The target is a copper-binding protein MbnP-like domain-containing protein from Tenacibaculum, or possibly one domain of it. Its site combines helices and loops that present aromatic, aliphatic and polar side chains, along with exposed backbone.

Target sequence: MNKILSLVAAATLLVSVSCSNNDDELALKGKNDISVEFDHAMADGDFILGTTYTLNDEKITPDALDYIVGNFTLTNEEGKEVAVPGFYIISEGGGTKVKNLKVDLKDVPAGKYTKMKFGIGVDKKTYLNHEETYKTDESGDNIDLWVAARKYGLTWSWTAGYKNLAFEGSFTSQTNKEETGYAVHLANTVLYQEITLAIEHVAVSEENAPQIHLKVDVSKTLAGKNTIKLSEQSSIMGGVKAGKIFDNLLDHMFTVDHVHNSGAHH

The starting design is a minibinder of 79 residues: MKEEMYEQFKKFGLTDEQAEALVEVVLSEEFSDWALPAYFKIVQAVEKGDKEFAEKLFENLKEELIGKSSRLKKVFGVE

Predicted starting complex, target first:
Amino acid sequence: MNKILSLVAAATLLVSVSCSNNDDELALKGKNDISVEFDHAMADGDFILGTTYTLNDEKITPDALDYIVGNFTLTNEEGKEVAVPGFYIISEGGGTKVKNLKVDLKDVPAGKYTKMKFGIGVDKKTYLNHEETYKTDESGDNIDLWVAARKYGLTWSWTAGYKNLAFEGSFTSQTNKEETGYAVHLANTVLYQEITLAIEHVAVSEENAPQIHLKVDVSKTLAGKNTIKLSEQSSIMGGVKAGKIFDNLLDHMFTVDHVHNSGAHH
Amino acid sequence: MKEEMYEQFKKFGLTDEQAEALVEVVLSEEFSDWALPAYFKIVQAVEKGDKEFAEKLFENLKEELIGKSSRLKKVFGVE
Repeated sequence: MNKILSLVAAATLLVSVSCSNNDDELALKGKNDISVEFDHAMADGDFILGTTYTLNDEKITPDALDYIVGNFTLTNEEGKEVAVPGFYIISEGGGTKVKNLKVDLKDVPAGKYTKMKFGIGVDKKTYLNHEETYKTDESGDNIDLWVAARKYGLTWSWTAGYKNLAFEGSFTSQTNKEETGYAVHLANTVLYQEITLAIEHVAVSEENAPQIHLKVDVSKTLAGKNTIKLSEQSSIMGGVKAGKIFDNLLDHMFTVDHVHNSGAHH
Repeated sequence: MKEEMYEQFKKFGLTDEQAEALVEVVLSEEFSDWALPAYFKIVQAVEKGDKEFAEKLFENLKEELIGKSSRLKKVFGVE
């Protein structure tokens, strides 16, 4: 009798130590979604298709902005990573394209998160998919990323593959006084790149689905770490200038503006 | 880039004349919009070590350009 009580007391003490360390984590149970909104800016102003901006002493008038984001990874306050695999298309719309600035990260485990990582474009494995993955038959099979990306102008043929980002419009400059088309169609020759953002006040529970609002400074594509003049090259797909644009994207083009939570209205 | 592209095409078994002509067509104003990205994908498949896929991509690019370029038809002996 006394030996059995001693074993129960020892087990109870071990359970008590474990419970005291995890009381807050047990209160955050279940899962919910995290929404991520991509609010496009042009430096200090709004990004609006058809508006003329001055970048690098050139006048640019964007008429399309479309890109792929994916492979989100969330890090909780204990340093544990939660992967949300898959890809999403961000689009300013225009023509037949449906505007979409929002990503819904489904079924994220309850917890407090301190980092969010995601890629711009498709990873190298997805980019190098074999032809069978690019099913584009006339039967209208449209469930995969390829079919969606084609509708957004984010593909060439399957031989060339995805455009990670498409930024298009017209420009004038000192040397191009007549309105001239430009196209930034980033091919995966620079390879897939990932961005890590510190996030604050992101708590997921059955009753709370946080909303992360990102400021995306589109001016950084051409006027960031590297200066890209469209008068020097107006069609950029791969090579050195595409690599420099990718470096610009990684250098604070994407920043956290604010987080809306159940305890914070707006 | 021009020199690297030429050497890569030679590795796929093209003659000097064929490789030179194909490089010029890939980089031309008429074709570079899609042909150059296709070349970049070929290079990345080679770098991954996926030789069979890289050869398939290369043959597809070559056949498309031959079909659209009278210069390449002549150089490759298609006509």

All structures and binding effects here are computed rather than measured, and they may be mistaken.

The binder initially meets the target mainly through its third and fourth helices. In helix 3, Pro37 and Phe40 lie against target loops, while Lys41 reaches the backbone of target Tyr127 and Trp158. In helix 4, Phe53 rests on target Leu128 and His130, and Leu57 on Trp158 and Thr159.

## Position 23

Is predicted binding lost with V23A? No, it's preserved. Binder Val23 sits in helix 2, and neither it nor the smaller alanine keeps any contact with the target, which probably explains the indifference. The starting design remains the running best.

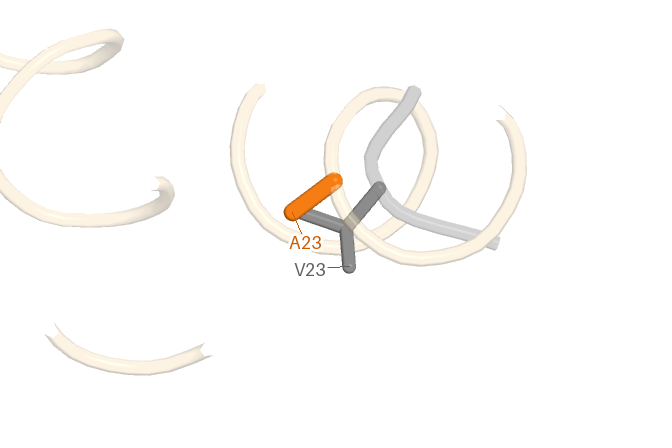
V23A, with the old side chain gray and the new one orange; target residues, blue in close-ups, are too distant to appear here. The close-ups each come from a single predicted structure, whose polar contacts are dashed; only those that persist from model to model count as bonds in the text.

## Positions 32, 37, 40 and 57

In terms of predicted binding, is S32W/P37Y/F40H/L57S an improvement or a regression over the running best? A regression, so it is dropped.

Beforehand, binder loop residue Ser32 grazes target Met237, Pro37 lies against Trp156 and Met237, Phe40 meets Thr189 and Gly238, and Leu57 covers Trp158 and Thr159. The variant cannot be placed reliably on the target. Added bulk at 32 and 37 or weaker hydrophobic packing at 40 and 57 could be responsible, but no change is isolated.

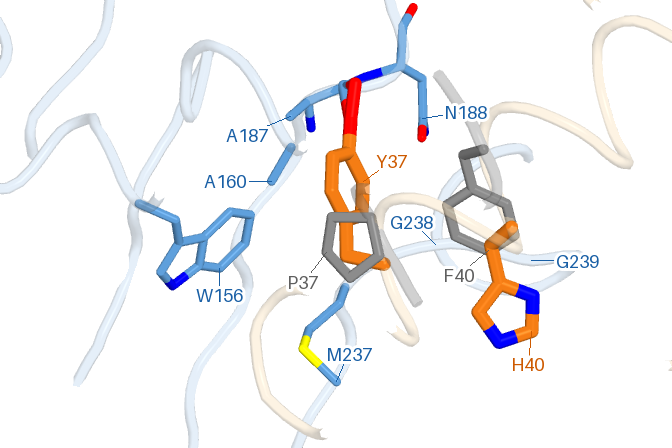
P37Y/F40H, with target residues including Trp156, Met237 and Gly238.

## Position 53

Would the F53Y variant be a stronger or a weaker candidate for binding the target? Far weaker, the prediction says, and Phe53 stays.

The binder's phenylalanine rests on target Leu128 and His130, whereas the tyrosine variant has no dependable bound arrangement. Tyrosine adds only a hydroxyl, so the ring may occupy a spot with no room or hydrogen-bond partner for that group.

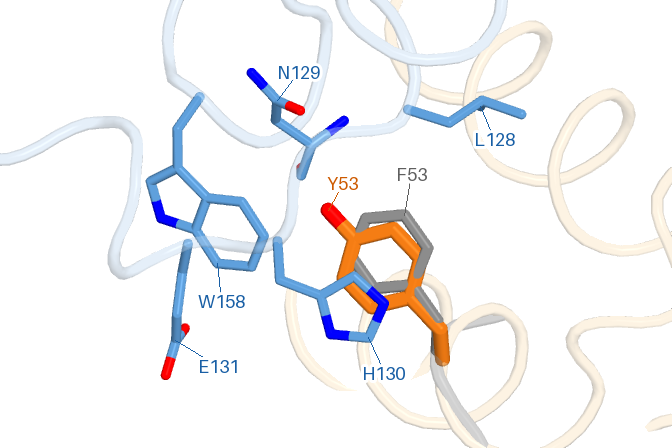
F53Y laid onto the earlier design's pose, near target Leu128, His130 and Trp158.

## Position 41

Does K41R raise predicted binding? It doesn't; binding is about flat, and the change is not kept.

Binder Lys41 hydrogen-bonds to the backbone of target Tyr127 and Trp158 and leans on Tyr127, Leu128 and Ala160. Arginine extends the bonding to the backbone of Asn129 and Thr159 but retains packing only with Tyr127. Target Thr159 also gains a hydrogen bond from binder Glu64 and loses contact with Leu57. Polar gains and packing losses may cancel.

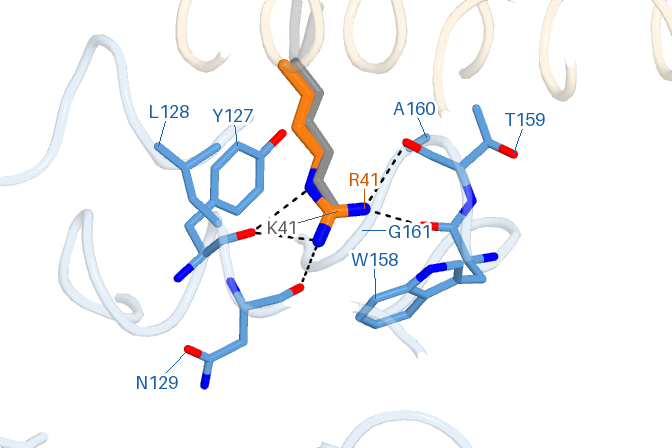
K41R among target Tyr127, Asn129, Trp158 and Thr159.

## Position 57

Is predicted binding lost with L57Q? No, it's gained, and this variant becomes the running best.

Binder Leu57 lies against target Trp158 and Thr159, while glutamine's amide hydrogen-bonds to Tyr127. The binder also shifts: its Trp34 gains contact with target Ser157 and Thr159, and its Phe40 with Met237. Binder Lys41 gives up its packing against Tyr127 and its bond to the Trp158 backbone, and Phe53 leaves His130. The benefit may come from the new hydrogen bond, the new seating, or both.

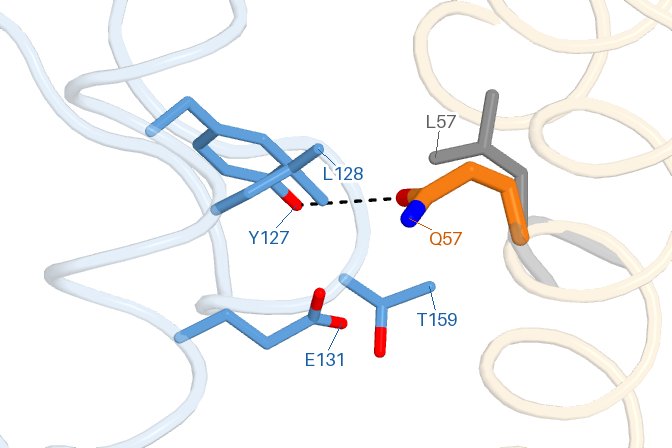
L57Q with the old binder laid onto the new pose, beside target Tyr127, Leu128, Glu131 and Thr159.

## Positions 44, 53, 61 and 64

Is Q44H/F53L/L61T/E64Q an improvement or a regression in modelled binding? A large regression, and it is discarded.

In the running best, binder Gln44 in helix 3 touches target Val190 and Leu191. Along helix 4, Phe53 nestles among target Lys124, Tyr127 and Leu128, Leu61 touches Thr159, and Glu64 hydrogen-bonds to that threonine. The variant yields no trustworthy complex, and since every change alters a contacting residue, this result alone cannot assign blame.

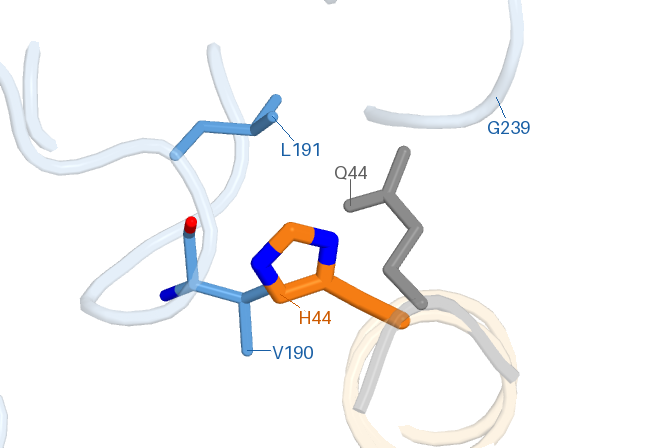
Q44H laid onto the earlier design's pose, near target Val190, Leu191 and Gly239.

## Position 57 again

Would Q57R make a stronger or a weaker candidate? Weaker, by prediction, so Gln57 stays.

The binder's glutamine hydrogen-bonds to target Tyr127. Arginine instead lies against that tyrosine and forms a salt bridge with Glu131, while binder Lys41 gains a bond to the Ala160 backbone. These additions apparently fail to repay the lost hydrogen bond, perhaps because a shorter, neutral amide fits here better.

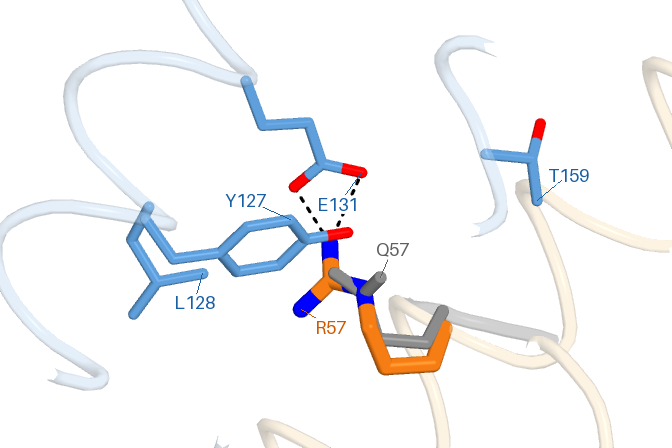
Q57R beside target Tyr127, Leu128, Glu131 and Thr159.

## Position 79

Does E79Q raise computed binding? It doesn't; it lowers it, and Glu79 is retained. The change removes a negative charge from the binder's terminal loop. Neither residue has a lasting contact with the target, so the contacts don't explain the decline.

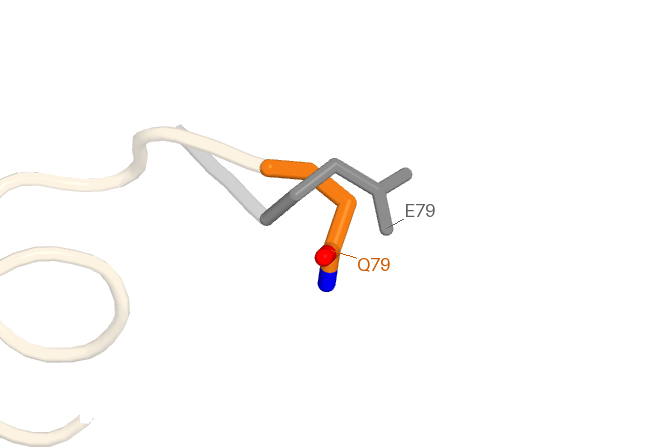
E79Q, with no target residue near enough to draw.

## Positions 21, 41, 57 and 67

Is predicted binding lost with A21V/K41D/Q57L/G67S? No, it's preserved, and the running best stands.

Binder positions 21 and 67, in helices 2 and 4, stay clear of steady contact. Lys41 hydrogen-bonds to target Tyr127 and the Thr159 backbone, and Gln57 to Tyr127, but their replacements only brush the target. Meanwhile binder Lys56 gains contact with Leu128, and Asn60 and Glu64 gain backbone hydrogen bonds with Thr159. These may offset the loss of Gln57, and the result hints that lysine is dispensable at 41.

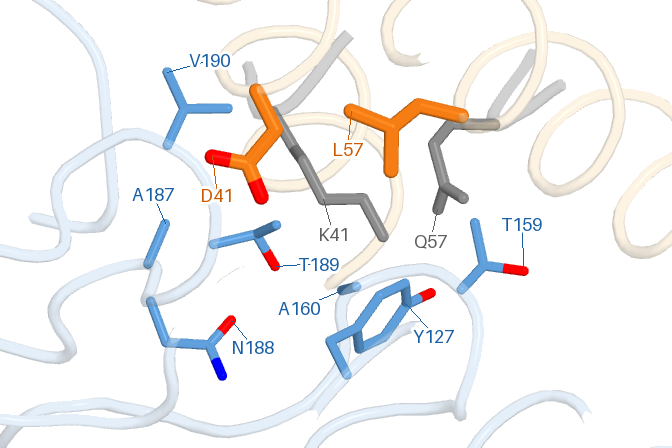
K41D/Q57L, with target residues including Tyr127, Thr159, Ala160 and Val190.

## Position 37

For predicted binding, is P37Q an improvement or a regression? A severe regression, so Pro37 stays.

The binder's proline fits against target Trp156 and Met237, and with glutamine no convincing placement emerges. A compact, nonpolar ring suits an indole face and a methionine, and it also restrains the backbone. A flexible polar side chain probably sacrifices these advantages.

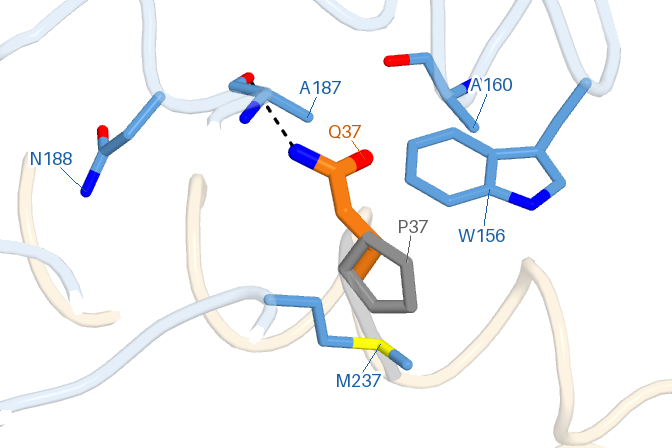
P37Q near target Trp156, Ala160 and Met237.

## Position 33

Would D33G be expected to bind more strongly or more weakly? More weakly, it seems, and it is not carried forward.

Binder Asp33, in the loop before helix 3, makes a backbone hydrogen bond with target Trp156, whereas glycine hardly reaches that residue. Glycine's flexibility may loosen the loop shape that supports the bond.

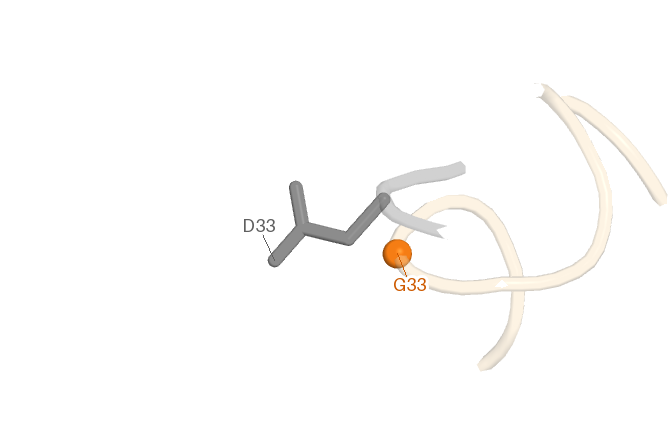
D33G, with no target residue within drawing distance.

## Position 53 again

Does F53L alone raise predicted binding? It doesn't; it lowers it sharply, and Phe53 is kept.

The binder's ring spans target Lys124, Tyr127 and Leu128, while the leucine variant has no reliable pose. Leucine is hydrophobic too, so the ring's size and flatness probably matter. This change could by itself account for the decline with Q44H/F53L/L61T/E64Q, though that doesn't clear its companions.

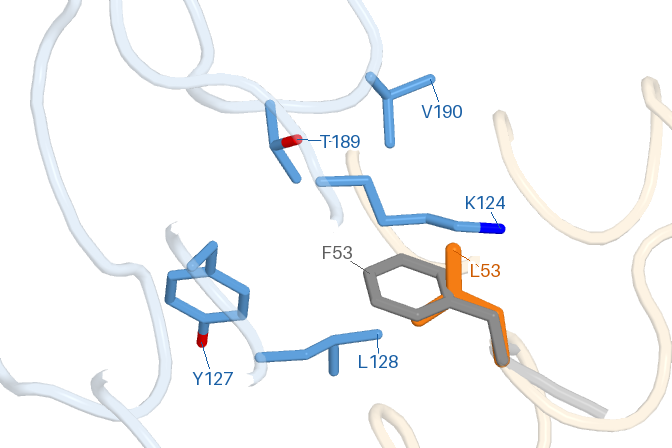
F53L laid onto the earlier design's pose, among target Lys124, Tyr127, Leu128 and Val190.

## Position 41 again

Is modelled binding lost with K41G? No, it's gained, and K41G joins L57Q in the running best.

Binder Lys41 bonds to target Tyr127 and the Thr159 backbone and rests on Asn188; glycine merely skims Asn188 and Val190. Binder Gln57 now bonds to the Thr159 backbone and Lys56 meets Leu128, although Trp34 and Leu61 lose their packing with Thr159. Removing lysine may make room for Gln57, or spare the cost of confining a long, charged side chain.

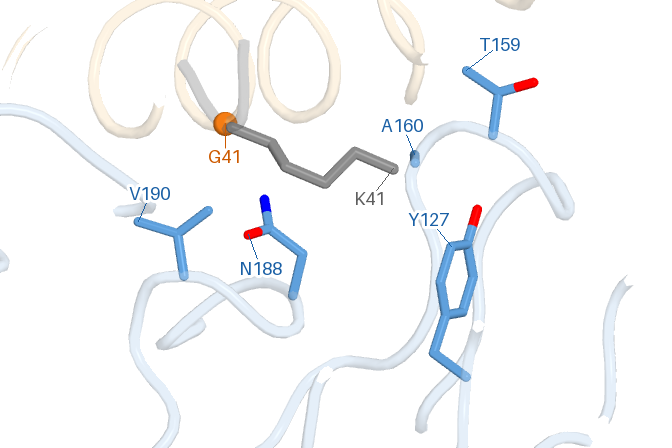
K41G near target Tyr127, Thr159, Asn188 and Val190.

## Positions 33, 36, 48 and 53

Is D33V/L36Q/K48A/F53M a predicted improvement or regression over the running best? A large regression, and none of it is kept.

Beforehand, binder Asp33 bonds with target Trp156, Leu36 in helix 3 grazes Met237, and Lys48, further along that helix, touches Val190 and bonds to its backbone. Phe53 contacts target Lys124, Tyr127, Leu128 and Val190. The variant's placement is too uncertain to give new contacts. Earlier results make losing Phe53 a likely cause, but methionine is not tested alone.

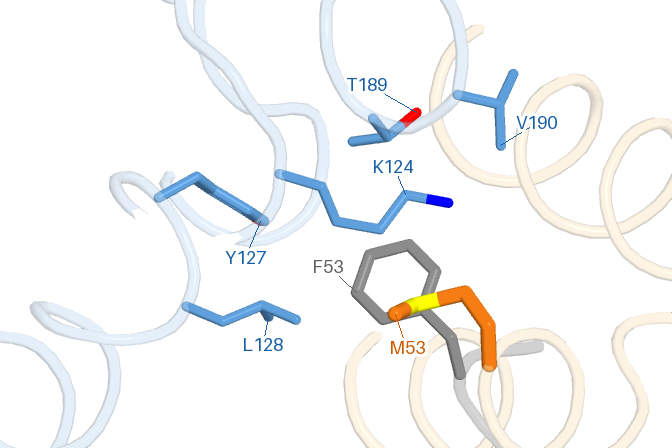
F53M among target Lys124, Tyr127, Leu128 and Val190.

## Positions 40, 44, 56 and 63

Would F40Y/Q44R/K56H/E63D be a stronger or a weaker candidate? Far stronger, by prediction, and it becomes the running best.

Binder Tyr40 keeps phenylalanine's contacts with target Met237 and Gly238. Arg44 lies along Val190 and Leu191 as glutamine does, but its longer side chain also hydrogen-bonds to the Gly239 backbone. In helix 4, Lys56 touches target Leu128 and pairs with Glu131, yet sits near the like-charged Lys135. Histidine, usually neutral, rests on Glu131 and hydrogen-bonds to it. Position 63 has no steady contact either way.

Elsewhere, binder Asn60 gains a bond to Lys135, and Gln57 settles against Tyr127. Reduced repulsion and new hydrogen bonds are plausible causes, but no single change can take the credit.

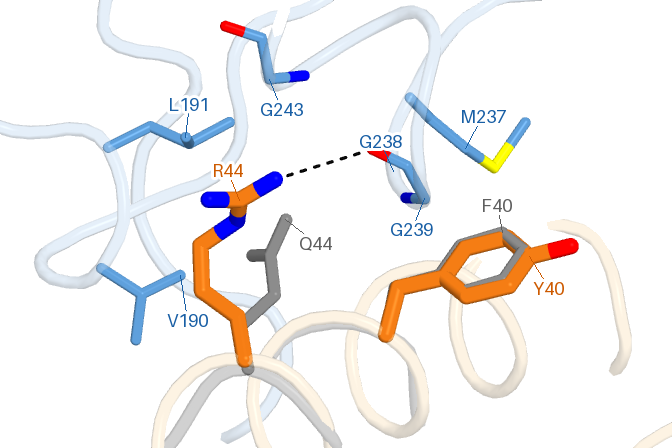
F40Y/Q44R, with target Val190, Leu191, Met237, Gly238 and Gly239.

## What this target wants

The best design overall carries F40Y/K41G/Q44R/K56H/L57Q/E63D. It is predicted to bind far better than the start, with a confidently modelled interface.

Final sequence: MKEEMYEQFKKFGLTDEQAEALVEVVLSEEFSDWALPAYYGIVRAVEKGDKEFAEHQFENLKDELIGKSSRLKKVFGVE

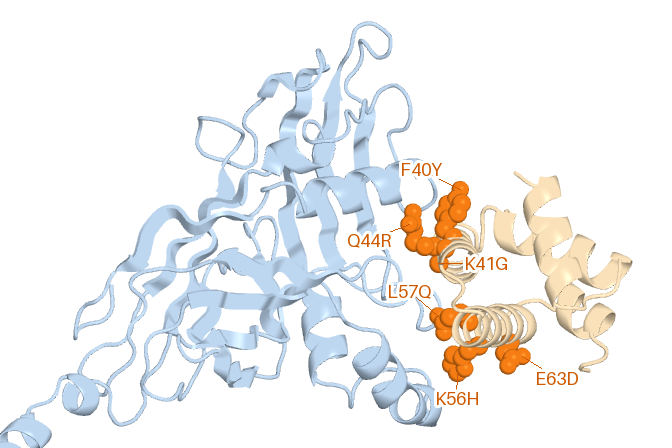
The whole final complex, with the target pale blue, the binder pale orange and side chains that differ from the start as orange spheres.

The predictions favor phenylalanine at binder position 53, against target Lys124, Tyr127, Leu128 and Val190, and proline at 37, against Trp156 and Met237. Binder Trp34, Ala38 and an aromatic ring at 40 extend the packing across the target's loops.

Around these, they favor well-placed polar groups, most clearly glutamine at 57, bonding to target Tyr127 and the Thr159 backbone, with glycine at 41. Arginine at 44 and histidine at 56 are favored as part of a group. Binder Lys48 bonds to the target's Val190 backbone, Asp50 pairs with Lys124, Asn60 bonds to Glu131 and Lys135, and Glu64 to Ser157 and Thr159.

The predictions argue most strongly against tyrosine or leucine at 53 and glutamine at 37. They also disfavor arginine at 57, glycine at 33 and, for reasons the contacts don't reveal, glutamine at 79.